Side-chain changes in a minibinder against ribosomal protein bS6

The starting design is a helical minibinder of 81 residues that lies across the beta sheet and neighbouring loops of its target, the bacterial small ribosomal subunit protein bS6.

Target sequence: MAENGRHEYELVYILHPDMDEEGILALNERLGQIVQEQQGEVTTTELWGRRTLAYPIQKHFEGHYVLHRFLLPPEATGEIDRFLRLNENVLRHLMLRLDK

Starting design: NLFKLMRDLFEDEVKEKGDEIPSEDEFDDYIDDFLMLVARNGYSPKVIRKLRKKFKKLYGLDFKTIMDKMEEIAKKVIKSQ

This is the structural model for those sequences.
């Protein structure tokens, strides 16, 4: 749903299993700040918890799954992608545009 | 629908380089992006491991053909669940 030049996105990412709850929440908060700075709004955050991975990612067999939904101008998606790619605790992420 | 999400996910890449053959790293990322989408859609680790084994055999094909074959394979595996 496009509103004020913003599209709806869903982001799923898997975090290093050794991250504690405080670190996970701090990362979630920082990501929310970046979204807001880019004129977006986080609408959903779901912490799916520590899960066994179907296959190892960076030699880890577990990870913390996090899901966000947010509204964001499409030109700002690169900033979110960059933040996640540069964070060594993010094992893998996937961003989907929901209002296509 | 999982497969609509897959086609949306890969739309730009297939449009730009669908007839190109991915490098090994590009191929691994490509199939693992779809597997992450499968996981997001609630399928079990067992299903995902089965799909990954089958998808790894697609190495060497172009991006468009890989996408089409992943869809075909996933439909069969999921239907047999």
């Amino acid at each position: 749903m496009a509103e004020n030049g913003r599209h709806e996105y869903e982001l799923v990412y898997i975090l290093h299993p050794d991250m504690d709850e405080e670190g996970i929440l701090a990362l979630n908060e920082r990501l929310g700040q970046i979204v807001q700075e880019q004129q977006g709004e986080v609408t959903t955050t779901e912490l799916w918890g520590r899960r066994t991975l179907a296959y190892p990612i960076q030699k880890h067999f577990e990870g913390h799954y996090v899901l966000h939904r947010f509204l964001l101008p499409p030109e700002a998606t690169g900033e979110i992608d960059r933040f996640l790619r540069l964070n060594e605790n993010v094992l893998r992420h996937l961003m989907l545009r929901l209002d296509k | 629908n999982l497969f609509k999400l897959m086609r949306d996910l890969f739309e730009d890449e297939v449009k730009e380089k669908g007839d190109e053959i991915p490098s090994e790293d590009e191929f691994d990322d490509y199939i693992d992006d779809f597997l992450m989408l499968v996981a997001r859609n609630g399928y079990s680790p067992k299903v995902i491991r089965k799909l990954r084994k089958k998808f790894k055999k697609l190495y060497g094909l172009d991006f468009k053909t890989i996408m089409d074959k992943m869809e075909e394979i996933a439909k069969k595996v999921i239907k047999s669940q």

All structures and all gains or losses in binding described here are computed, and none has been checked by experiment.

The binder's second helix supplies the centre of the interface. Its M36 rests among target residues V12, Y13, I14, R92, H93 and L94, while its L37 joins L9 of the first helix against target L94 and L96. Nearby, binder D29 and D33 form salt bridges with target R92, and binder E11 forms one with target K100. The second and third helices together hold the target loop bearing A54 and Y55. Each mutant is made from, and compared with, the best design so far, called the baseline.

The A39E mutant is superior to the starting design by the score. Alanine at this second-helix position only grazes Y65 on the target's sheet, whereas glutamate lies against the tyrosine and hydrogen bonds to it. The longer reach and polar tip probably outweigh the loss of contact between binder M36 and target Y13. This mutant becomes the baseline.

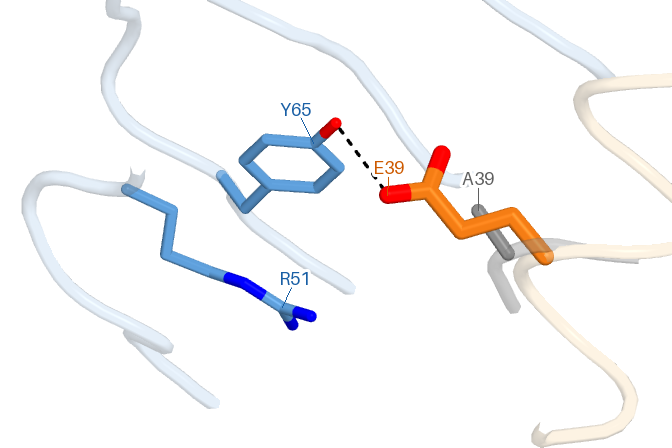
A39E beside target R51 and Y65, with the old side chain in gray, the new one in orange and target residues in blue. Each close-up shows one of several predicted models, with close polar atoms joined by dashes; some don't hold up in repeat predictions, and the text doesn't count them.

With R52A, predicted affinity is far lower. The third-helix arginine lies against target Y55, and with alanine the binder can no longer be placed reliably on the target. A methyl group is presumably too short to support the aromatic ring.

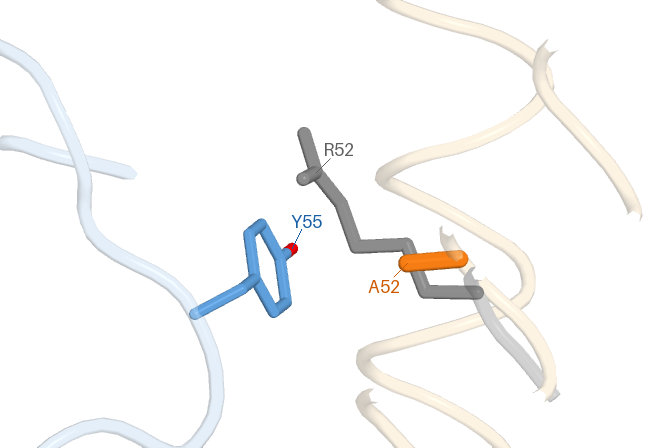
R52A and target Y55.

L9Q is predicted to be severely damaging. The first-helix leucine contacts target L94, while glutamine instead touches L96 and hydrogen bonds to the backbone of target M95. That bond apparently cannot repay the cost of putting a polar amide into a hydrophobic patch.

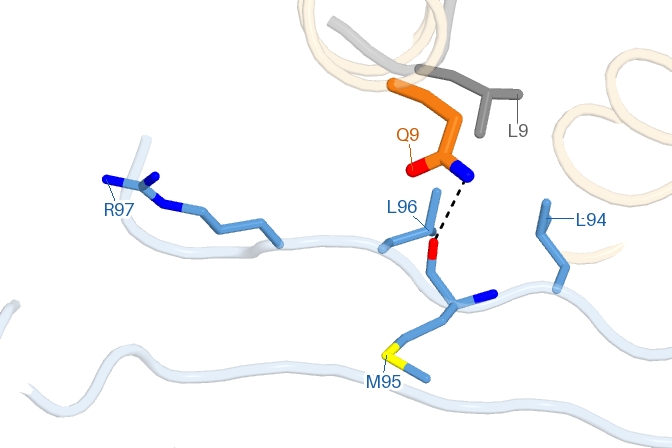
L9Q with target L94, M95, L96 and R97.

The modelled interaction gets weaker with D32N, in the second helix. Aspartate rests against target Y55, and asparagine keeps that contact and also reaches target R92, so the contacts alone do not explain the decline. One possibility is that a negative charge is useful so close to the arginine.

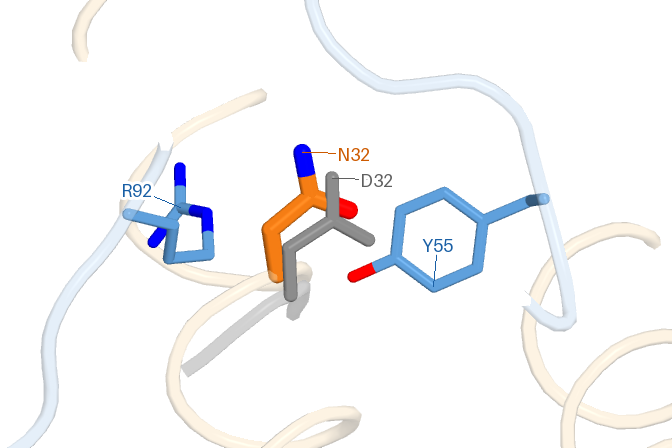
D32N near target Y55 and R92.

D8V is inferior to the baseline by the score. The first-helix aspartate leans on target K100, but valine leaves it and only brushes target R97. Although binder D32 gains a hydrogen bond to target Y55, losing an acidic neighbour for the lysine may matter more.

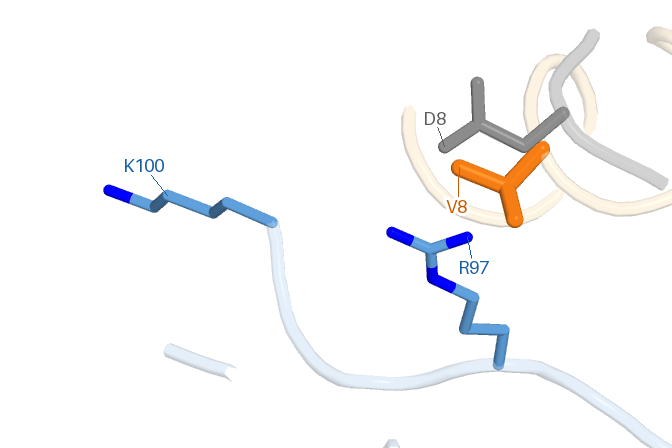
D8V with target R97 and K100.

For R40P, the modelled interaction gets much weaker. The arginine touches target E10 and W48 and forms a salt bridge with E10, though it also sits near the positive charge of target R69. The proline mutant has no dependable bound arrangement. Proline lacks a backbone amide hydrogen and may distort the second helix, on which much of the interface rests.

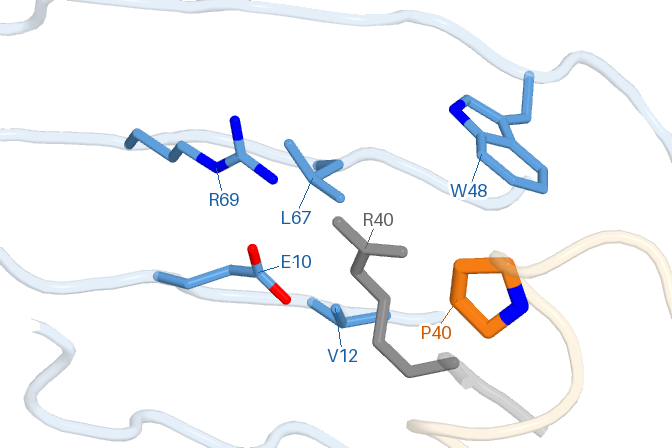
R40P among target E10, V12, W48, L67 and R69.

Predicted affinity is much lower for D32E. Aspartate sits against target Y55, but with glutamate the placement of the whole binder becomes uncertain. Because the charge is unchanged, the extra methylene group is the likely difficulty, suggesting that length matters here as well as charge.

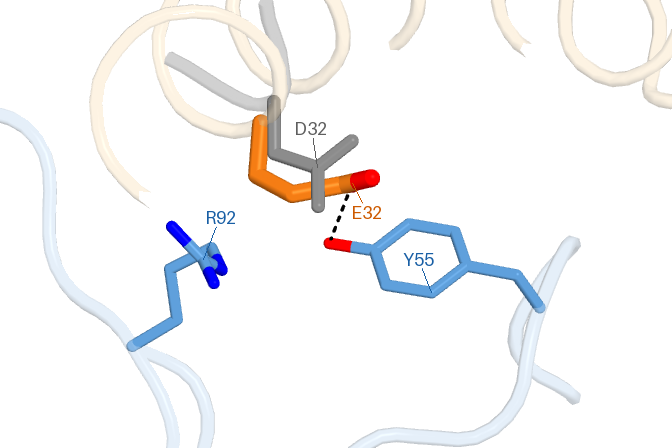
D32E beside target Y55 and R92.

The L37K change is predicted to be highly damaging. Leucine covers target L94 and L96, and the lysine mutant yields no convincing complex. Burying a charged amine against these nonpolar side chains would be costly, which plausibly accounts for the result.

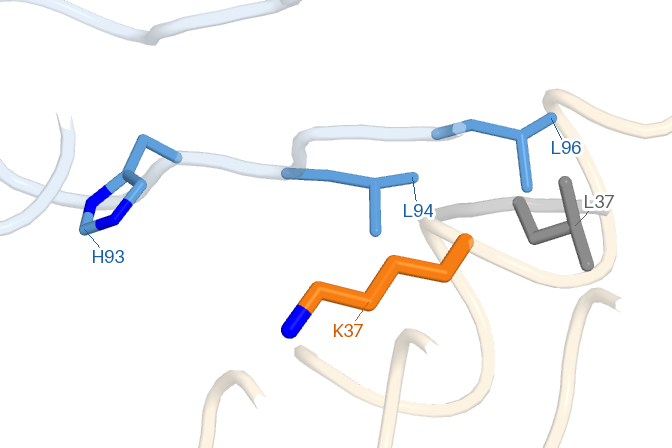
L37K facing target H93, L94 and L96.

L37F is far inferior by the score. Phenylalanine keeps the contact with target L96 but gives up L94, and binder D8 parts from target K100. Taken with the lysine result, this suggests that the site needs both the nonpolar character and the particular shape of leucine.

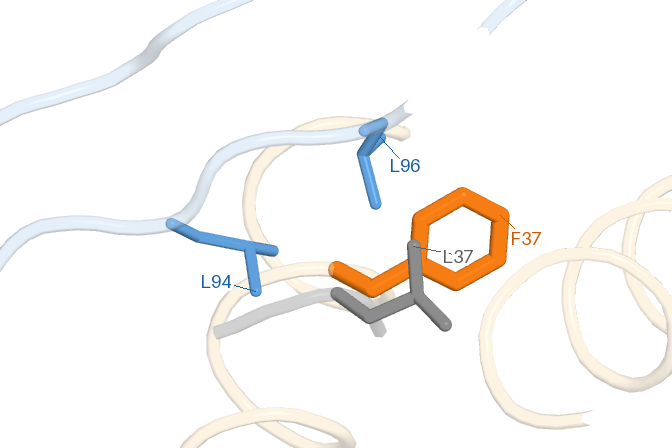
L37F with target L94 and L96.

With R40V, predicted affinity is much higher. Valine gives up the salt bridge to target E10 but nestles against target V12 and W48, and it removes a positive charge from the vicinity of target R69. Elsewhere, binder D32 gains a hydrogen bond to target Y55 and closes on target R92 to form a salt bridge. A compact nonpolar residue seems to suit this part of the sheet, provided that, unlike proline, it preserves the helix's backbone hydrogen bonds. The baseline is now A39E/R40V.

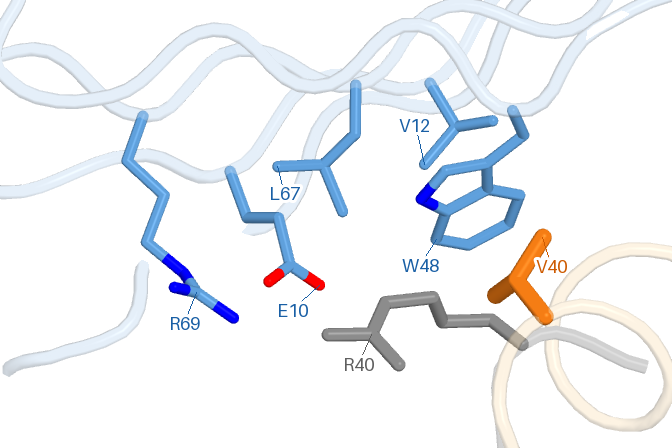
R40V among target E10, V12, W48, L67 and R69.

The modelled interaction gets far weaker with D32A. In this baseline the aspartate hydrogen bonds to target Y55 and pairs with the charge of target R92. Alanine can do neither, which may be why no trustworthy binding position emerges.

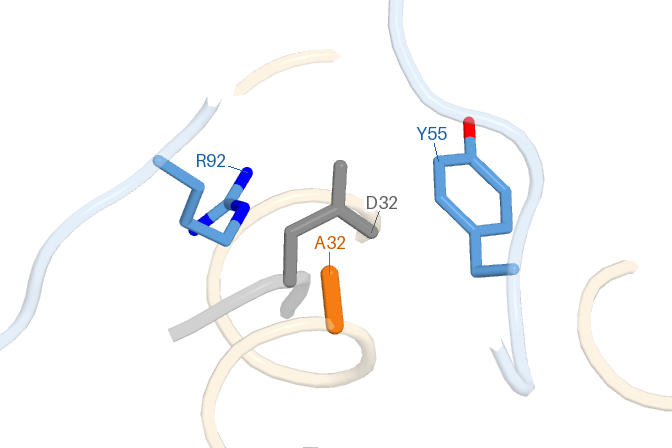
D32A next to target Y55 and R92.

E39L is predicted to be very damaging. Glutamate both touches and hydrogen bonds to target Y65, whereas leucine leaves the structure of the complex in doubt. Since alanine and leucine both fare worse than glutamate, the polar end of the side chain probably counts for more than bulk alone.

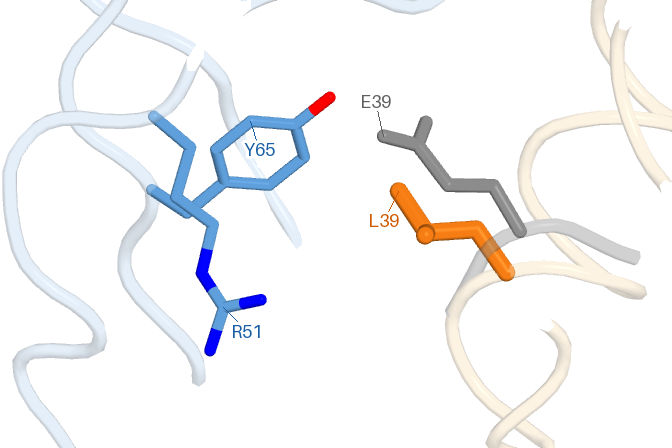
E39L with target R51 and Y65.

By the score, R49Y is inferior to the baseline. The third-helix arginine lies along target A54 and hydrogen bonds to its backbone, while tyrosine makes only glancing contact. Binder D32 also loses its hydrogen bond to target Y55 and its hold on target R92, so the arginine may help seat the binder against this loop.

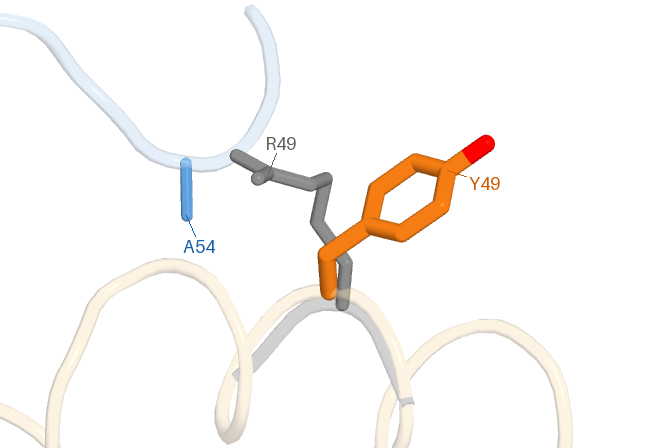
R49Y and target A54.

D33L has far lower predicted affinity. The second-helix aspartate touches target L94 and forms a salt bridge with target R92. Leucine retains only the L94 contact, and the binder moves on the target. The charge pair therefore appears to help fix the position of the helix.

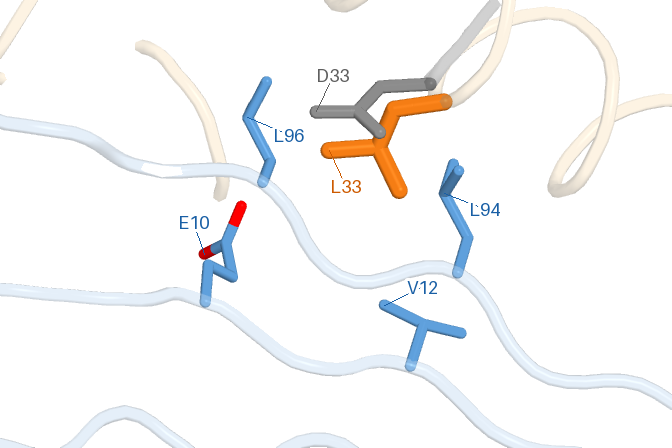
D33L with target E10, V12, L94 and L96, the old binder laid onto the new pose.

The D32V mutant is greatly inferior by the score. Valine cannot reproduce the aspartate's polar bonds to target Y55 and R92, and how the mutant would sit is unresolved. Together with asparagine, glutamate and alanine, it points to a need for a short acidic side chain.

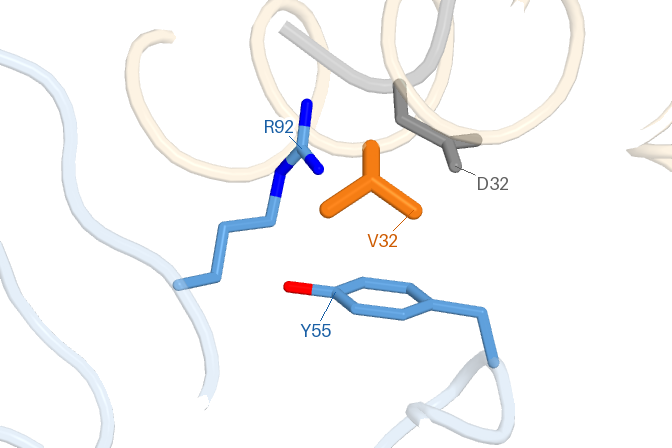
D32V alongside target Y55 and R92.

K4T is predicted to be tolerated, leaving the modelled interaction about the same. The first-helix lysine hydrogen bonds to the backbone of target K100, while threonine makes no lasting contact with the target. This peripheral bond seems to contribute little. The change is not carried forward.

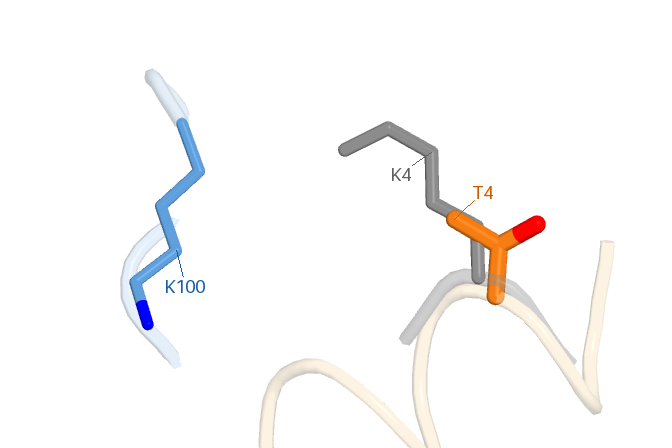
K4T and target K100.

The best design overall is A39E/R40V, which is far superior to the starting design by the score and has a confidently predicted interface.

Final design: NLFKLMRDLFEDEVKEKGDEIPSEDEFDDYIDDFLMLVEVNGYSPKVIRKLRKKFKKLYGLDFKTIMDKMEEIAKKVIKSQ

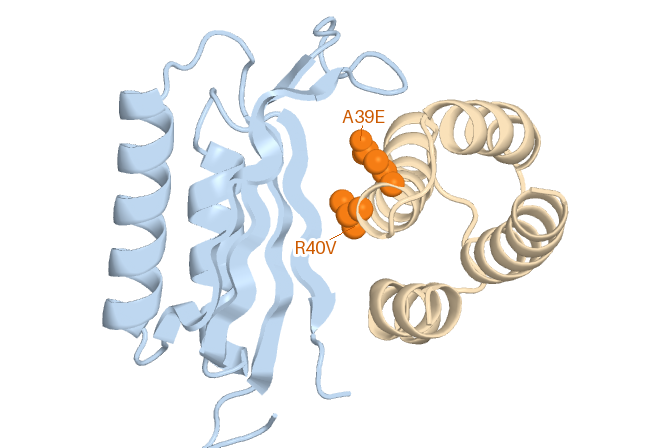
The final complex, with the target in pale blue, the binder in pale orange and the side chains changed by A39E/R40V as orange spheres.

Against bS6, the predictions favor a closely fitted nonpolar centre on the sheet. This means leucines at binder positions 9 and 37 for target L94 and L96, and a compact hydrophobic residue such as valine at binder position 40 for target V12 and W48. Binder M36 on the sheet, and L35, P45 and I48 on the adjoining loop, also line the modelled interface, although no mutant tests them.

Around that centre, the predictions favor specific polar partners: glutamate at binder position 39 for target Y65, aspartate at 32 for target Y55 and R92, aspartate at 33 for R92, and aspartate at 8 beside target K100. Arginines at binder positions 49 and 52 suit the target's A54 and Y55, while position 4 appears more forgiving. The changes they disfavor are polar or charged groups in the leucine patch, a bulky ring at position 37, proline at 40, nonpolar replacements for these acids, and even conservative substitutions of binder D32.